# Editing a nanobody against electron transfer flavoprotein subunit beta

The target is electron transfer flavoprotein subunit beta.

Target sequence: MSEKFIVMTYRKNRGNLVPGEMRQASNPISAERIAGAMAPRFAGVAAYAVQVDEETGDMTEPRLLARHGEIADLLAA

Starting nanobody, numbered sequentially along the chain: QVQLQESGGGLVQAGGSLRLSCAASGITISSYNVAWYRQTPGKQRERIAIILRSGTTKYVDSVKGRFTISRDDAKNTMYLQMNSLIPEDTAVYYCNLVYVRGSGIEMFWGRGTQVTVSS

Predicted structure:
Amino acid sequence: MSEKFIVMTYRKNRGNLVPGEMRQASNPISAERIAGAMAPRFAGVAAYAVQVDEETGDMTEPRLLARHGEIADLLAA
Amino acid sequence: QVQLQESGGGLVQAGGSLRLSCAASGITISSYNVAWYRQTPGKQRERIAIILRSGTTKYVDSVKGRFTISRDDAKNTMYLQMNSLIPEDTAVYYCNLVYVRGSGIEMFWGRGTQVTVSS
């Protein structure tokens, strides 16, 4: 298991919140900074820390680092 | 250049079955985790099934025992078999690929296919 930091964007399409871009950041501070910088351009932006199993690719235990606007929980199952 | 195309959606009576397919082009799915999501108007898109590149599957409780996710890497296609359908399964269904390796993360979405379950 390794920890990864990602930034996810969201836009609205006909009233529905749909996912946009996903970017990787090198550390939690960078993820928060990137999310803040992207926030004016999207309906929502979220930064997460996630646990990744490098062998299987499984992404688990998402931890919200920053939230801007409207976001969805796309990493839970 | 990556494209995911869902097919197999439509109108079906409660209790019926449908099989959704998602054909990938511009990408080889064997290294990806494969998932199906669904979304109803005004609600968040929800992951309902995933098959990891290892072959391990996971389902949300609301579809366990009724839906089966599978992949055919040789045909570059993924599937969702949906049995015992109920009106609450009515949604747009999206296929999803996620690549996670080292420092790289990529995610791709299909365009969606409508499933409507009538009572």

All structures and binding changes here are computational predictions rather than measurements.

## L52E, R53K and I105P

In the binder's CDR2 loop, L52 rests against target D58, while R53 contacts target T56 and hydrogen-bonds to the backbone of E54 and E55. In CDR3, I105 lies against target M22 and Q24.

Note on L52E, R53K and I105P: predicted binding drops sharply. The variant cannot be placed reliably on the target. Glutamate may repel target D58, and proline may distort CDR3, but neither effect is isolated. The starting design remains the parent sequence.

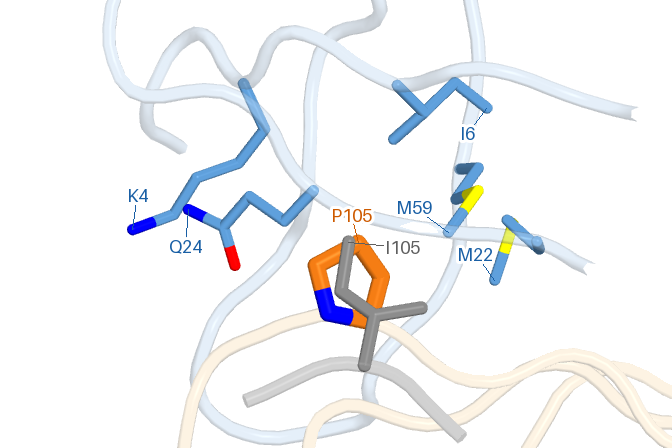
I105P beside target K4, I6, M22, Q24 and M59, with the old side chain gray, the new one orange and target residues blue. Only one of the repeated predictions is pictured each time, with dashes for its possible hydrogen bonds; only those that persist from model to model count as bonds in the text.

## S103D, E106L and M107R

In CDR3, the backbone of S103 hydrogen-bonds to target Q24, E106 has no lasting partner, and M107 leans on target M22.

With S103D, E106L and M107R, the binder's predicted affinity falls steeply. D103 keeps the backbone bond, L106 stays free, and R107 bonds to the backbone of target G57. The binder shifts, and its framework residue Y37 loses target L74. Putting a charge where methionine meets methionine may contribute.

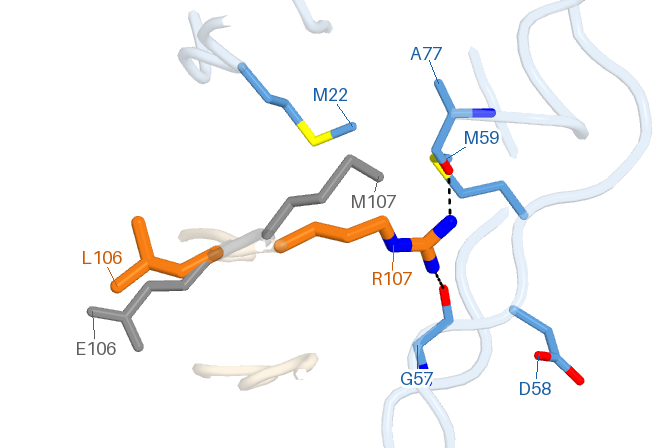
M107R and E106L with target M22, G57, D58, M59 and A77.

## E106A

This edit trims CDR3's E106, which makes no consistent contact with the target, to a small, neutral alanine.

It seems from the prediction that the E106A variant binds more strongly than the parent sequence. A106 only grazes target M22, but binder V100 gains contact with target K4, and the backbone of binder G102 bonds to target Q24. Removing the charge may help the loop settle against a site rich in acidic residues. E106A is carried forward.

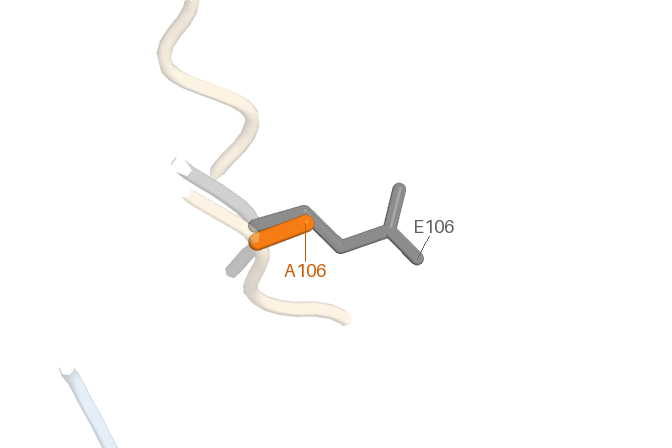
E106A, with no target residue near enough to draw.

## R101S

Binder R101, in CDR3, only brushes target E54. Serine shortens the side chain and removes its positive charge.

Note on R101S: computed binding goes down a long way. S101 skims target K4, and the binder moves, its N33 switching from the backbone of target G57 to that of E55. In this sequence, arginine may help position CDR3 through attraction to the target's acidic E54–D58 stretch. The parent sequence is unchanged.

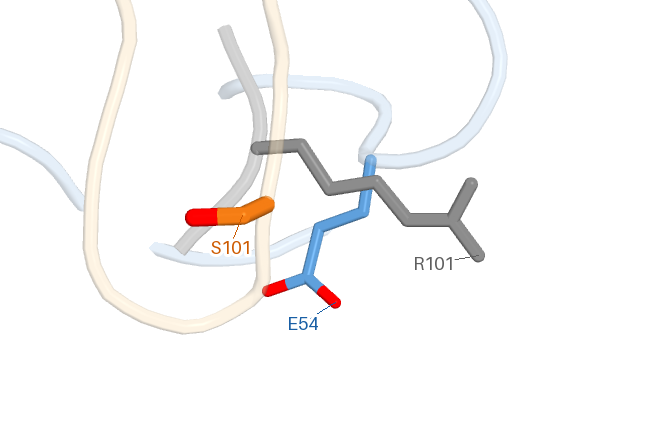
R101S beside target E54.

## V100Y

CDR3's V100 nestles among target K4, V52 and M59. The edit puts a large aromatic ring in its place.

Through V100Y, the binder's modelled affinity falls greatly. Y100 still meets target K4 and V52 and adds a hydrogen bond to Q24, but loses M59. Farther away, binder Q39 and G42 lose their bonds to target L17 and N16. The ring is probably too bulky to fit without disturbing the wider interface.

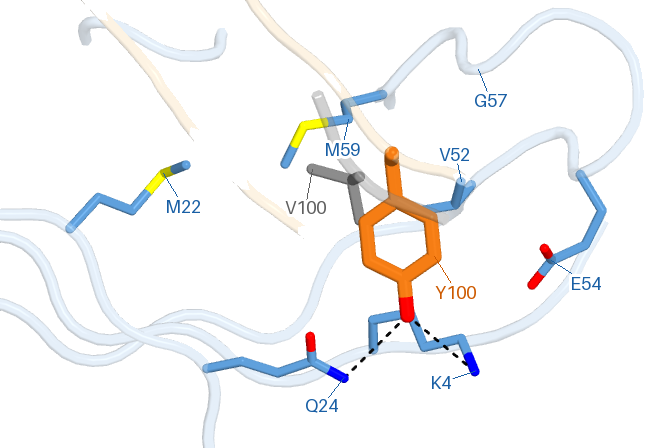
V100Y among target K4, Q24, V52 and M59.

## G102S, S103D and I105F

In CDR3, G102 makes backbone hydrogen bonds to target K4, Q24 and E54, and S103 to Q24. Binder I105 covers target I6, M22, R23 and Q24.

The G102S, S103D and I105F variant is predicted to bind less strongly than the parent sequence. S102 retains only target K4, and D103 disengages. F105 contacts target I6, M22 and M59, with a backbone bond to Q24. The loop tip may need glycine's flexibility or tolerate aspartate poorly, though the edits cannot be separated here.

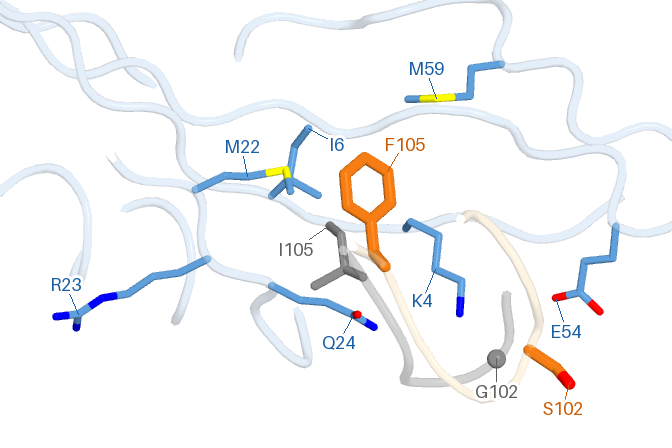
I105F and G102S with target K4, I6, M22, Q24, E54 and M59.

## Y99S, V100Y and I105F

Binder Y99, in CDR3, has no stable target contact. V100 touches target K4, V52 and M59, and I105 lies across target I6 and M22 through Q24.

Note on Y99S, V100Y and I105F: expected binding goes down markedly. S99 remains unengaged, Y100 meets target K4, Q24 and V52, and F105 meets M22 and M59. Binder G102 loses its bonds to target K4 and Q24. Since V100Y is damaging alone, it plausibly explains much of the loss.

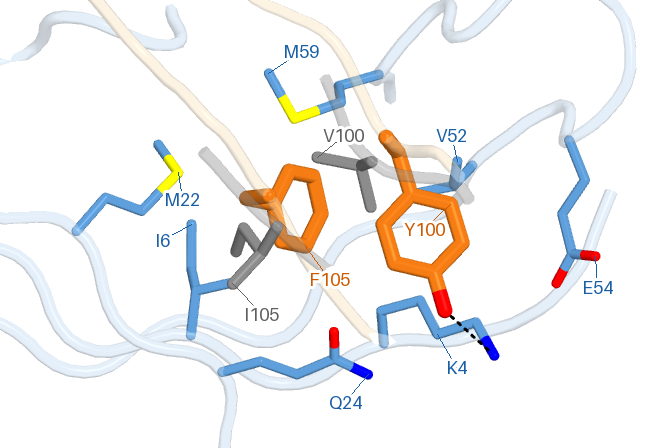
V100Y and I105F with target K4, M22, Q24, V52 and M59.

## L52N, K58H and G104N

In CDR2, L52 sits against target T56 and D58, and binder K58 forms a salt bridge with that aspartate. CDR3's G104 lightly touches target Q24.

Once L52N, K58H and G104N are made, computed affinity falls substantially. The binder repositions, with N52 only grazing target E55 and T56, H58 finding no partner, and N104 brushing target Q24. Losing both the leucine's packing and the salt bridge probably loosens CDR2's hold.

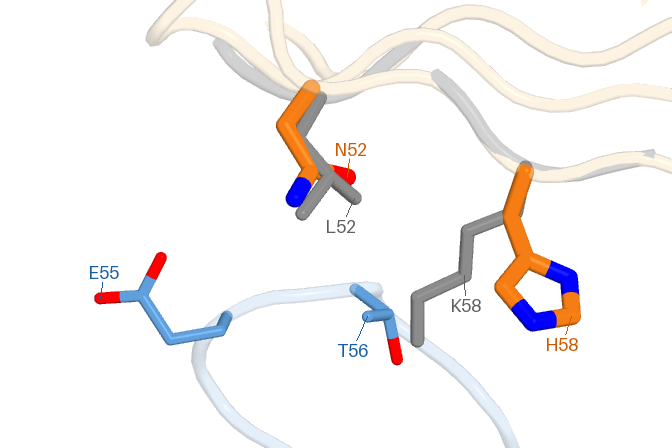
L52N and K58H near target E55 and T56, with the old binder superimposed on the new pose.

## Y99S

Here the only edit removes the ring of binder Y99, a CDR3 residue with no persistent target contact.

It seems that the Y99S variant, as modelled, binds less strongly than the parent sequence. S99 does not engage the target either, yet binder V100 loses target K4, and binder G102 loses its bonds to target Q24 and E54. Tyrosine may support the loop's shape, which would let it matter without touching the target.

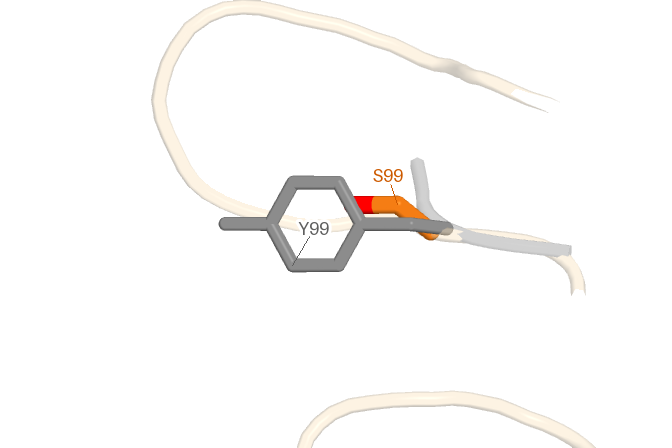
Y99S, with no target residue within drawing distance.

## L52I

CDR2's L52 contacts target T56 and D58. Isoleucine has the same size but branches closer to the backbone.

Note on L52I: predicted binding goes down heavily. I52 now lies against target E55 and T56, and the binder shifts. Its R47 gains a salt bridge to target D58, while its N33 loses target G57 and its Y37 loses the bond to target L74. The position appears sensitive to shape, although the contacts do not explain so large a loss.

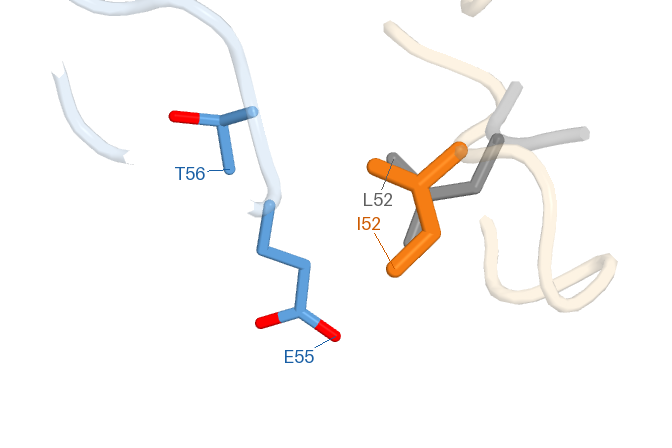
L52I near target E55 and T56, with the old binder overlaid on the new pose.

## L52R, S103T and I105M

Binder L52 rests on target T56 and D58, S103 bonds through its backbone to target Q24, and I105 covers target I6 and M22 through Q24.

With L52R, S103T and I105M, the binder's expected affinity falls sharply. The new contacts look reasonable: R52 forms a salt bridge with target D58, T103 keeps the backbone bond, and M105 reaches target K4, I6, M22 and Q24. Losses elsewhere, including binder S54's contact with target T56, may outweigh them, but the cause is unclear.

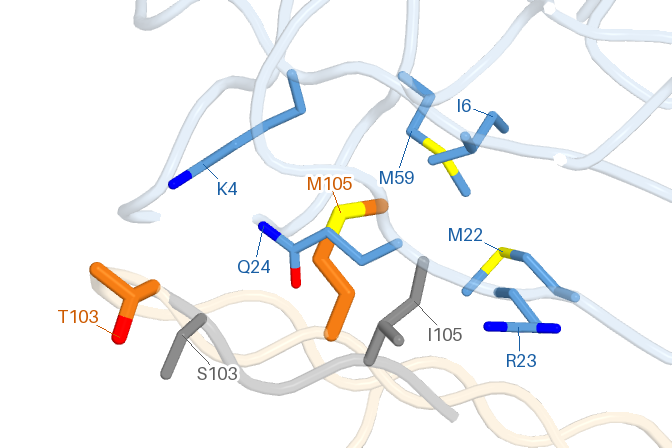
I105M and S103T with target K4, I6, M22, R23, Q24 and M59.

## N33D

In CDR1, N33 touches target G57 and hydrogen-bonds to its backbone. Aspartate has nearly the same shape but is negatively charged.

The N33D variant is predicted to bind far less strongly than the parent sequence, and no dependable bound arrangement emerges. Aspartate's charged side chain cannot donate a hydrogen bond, and it would face the target's acidic E54–D58 stretch. A lost bond and repulsion are both likely causes.

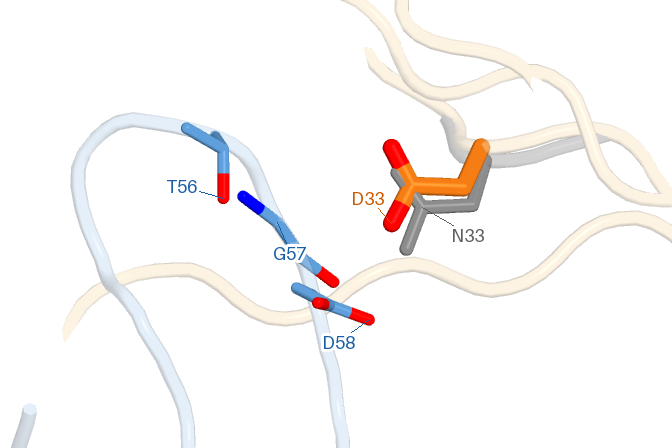
N33D near target T56, G57 and D58, with the variant placed in the parent sequence's pose.

## R101S, G104N and I105F

In CDR3, R101 and G104 make only glancing contact with target E54 and Q24, respectively. Binder I105 lies on target I6, M22, R23 and Q24.

Note on R101S, G104N and I105F: predicted binding goes up. S101 has no regular partner, and N104 skims target K4 and Q24. F105 spreads across target K4, I6, M22, V52 and M59, with a backbone bond to Q24. The binder shifts, its N33 trading target G57 for the backbone of E55 and T56, and its Y37 meeting target A76.

The ring probably fills this largely hydrophobic patch better than isoleucine does. Context seems to matter, since R101S alone and the earlier combinations containing I105F all fare worse. All three edits join E106A in the parent sequence.

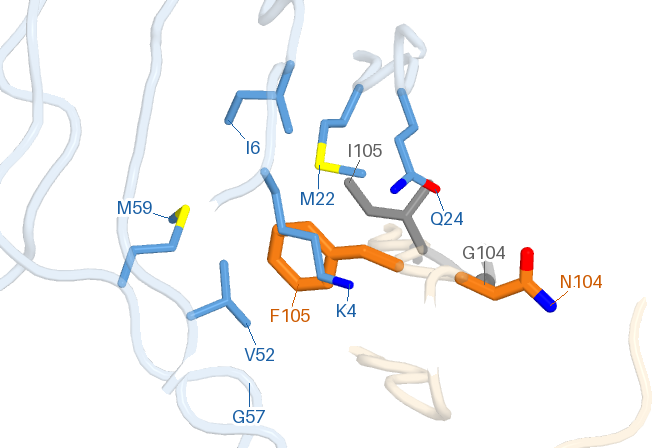
I105F and G104N with target K4, I6, M22, Q24, V52 and M59.

## F105I

Binder F105 spans target K4, I6, M22, V52 and M59. This edit restores isoleucine while keeping S101 and N104.

Through F105I alone, modelled affinity falls steeply. I105 touches target M22, Q24 and V52 but misses K4, I6 and M59, and framework contacts with target L75 through A77 thin out. The backbone bond to target Q24 survives, so the ring's broad packing is probably what matters in this loop. F105 stays.

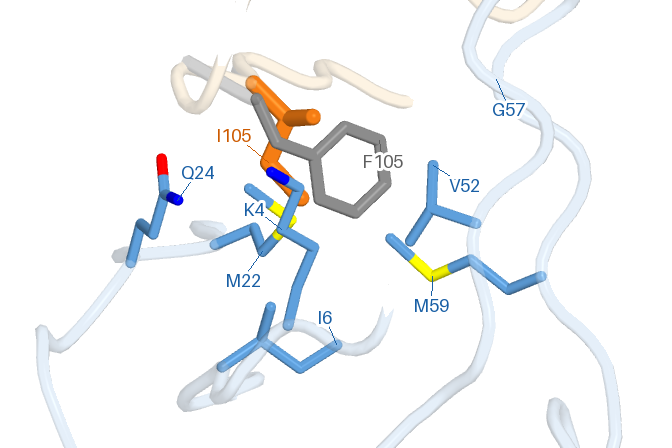
F105I among target K4, I6, M22, Q24, V52 and M59.

## L52D, N104Y and F105T

CDR2's L52 now rests on target E55 and T56. In CDR3, N104 grazes target K4 and Q24, and F105 covers the patch around target M22.

It seems that the L52D, N104Y and F105T variant binds much less strongly than the parent sequence in the prediction. Its placement is too uncertain to assign contacts. Aspartate beside target E55 may be repelled, and threonine is probably too small and polar to replace the ring.

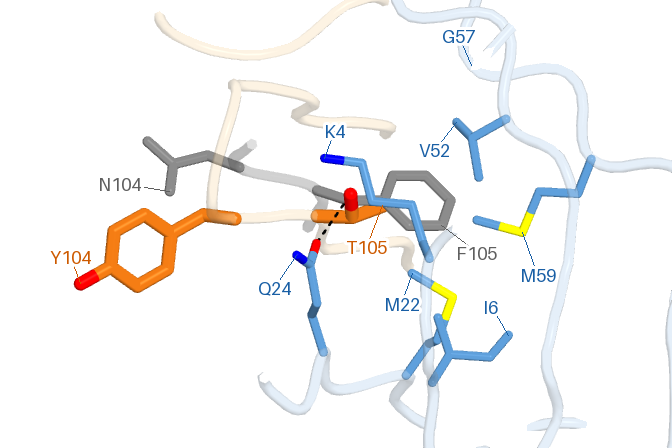
F105T and N104Y with target K4, I6, M22, Q24, V52 and M59.

## L52T, K58S and A106E

Binder L52 contacts target E55 and T56. Binder K58 just reaches target T56, and A106 just reaches target M22.

Note on L52T, K58S and A106E: computed binding goes down greatly. T52 keeps only a faint contact with target E55, S58 has none, and E106 brushes target M22. Binder Y37 and Q44 lose contacts with the target's C-terminal end. Reduced CDR2 packing and the restored negative charge may both contribute, the latter agreeing with the gain from E106A.

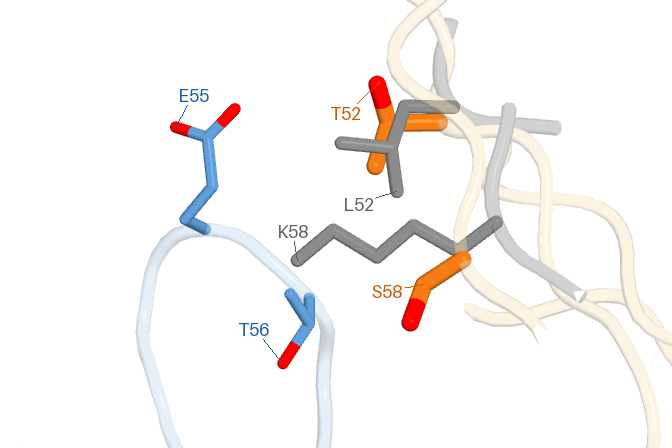
L52T and K58S beside target E55 and T56.

## N33L, N104Q and F105Y

CDR1's N33 bonds to the backbone of target E55 and T56. In CDR3, N104 skims target K4 and Q24, while F105 occupies the hydrophobic patch.

With N33L, N104Q and F105Y, predicted affinity falls. L33 touches target T56 without the hydrogen bonds, and Q104 remains peripheral. Y105 preserves the ring's contacts and adds a bond to the backbone of target G57. Losing asparagine's bonds is a plausible cause, although no edit is tested alone. The parent sequence is retained.

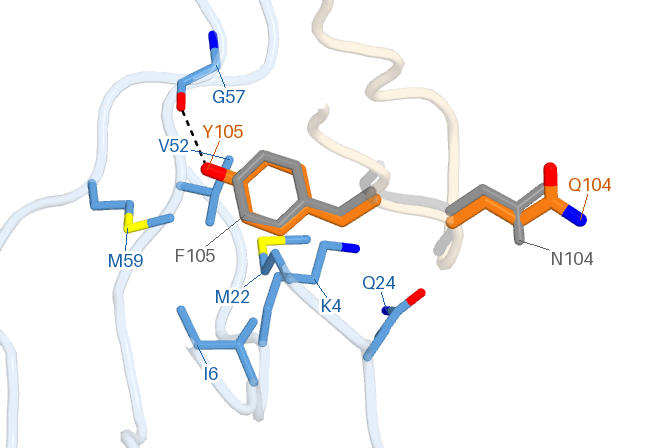
F105Y and N104Q with target K4, M22, Q24, V52, G57 and M59.

## The final design and what the target wants

The best design carries R101S, G104N, I105F and E106A. It is predicted to bind far more strongly than the starting nanobody, with a confidently modelled interface.

Final sequence: QVQLQESGGGLVQAGGSLRLSCAASGITISSYNVAWYRQTPGKQRERIAIILRSGTTKYVDSVKGRFTISRDDAKNTMYLQMNSLIPEDTAVYYCNLVYVSGSNFAMFWGRGTQVTVSS

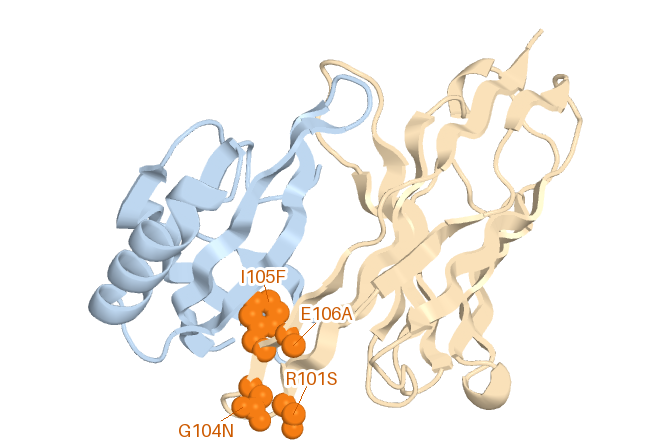
The whole final complex, with the target pale blue, the binder pale orange and side chains that differ from the start as orange spheres.

The predictions favor phenylalanine at binder position 105, covering target K4, I6, M22, V52 and M59, in a loop that also carries S101 and N104. Around it, they favor a compact V100, an aromatic Y99 and a small, neutral A106. Binder G102 and S103 supply backbone hydrogen bonds to target K4 and Q24, and M107 offers a nonpolar surface to target M22.

At the target's acidic E54–D58 stretch, the preferred binder residues are asparagine at 33, for bonding to the backbone, and leucine at 52, for packing. The unedited framework also carries much of the modelled interface. R47 pairs with target D58, while Y37, Q44 and R45 hold target L74 through A77, and R45 and W109 meet target P19.

The predictions argue against aspartate at binder position 33, tyrosine at 100, serine at 99 and even the conservative isoleucine at 52. Acidic residues at 52, 103 and 106 also look unfavorable, though the evidence for 52 and 103 comes only from combined edits. A new hydrogen bond or salt bridge does not ensure better predicted binding, and an edit such as R101S must be judged together with the loop around it.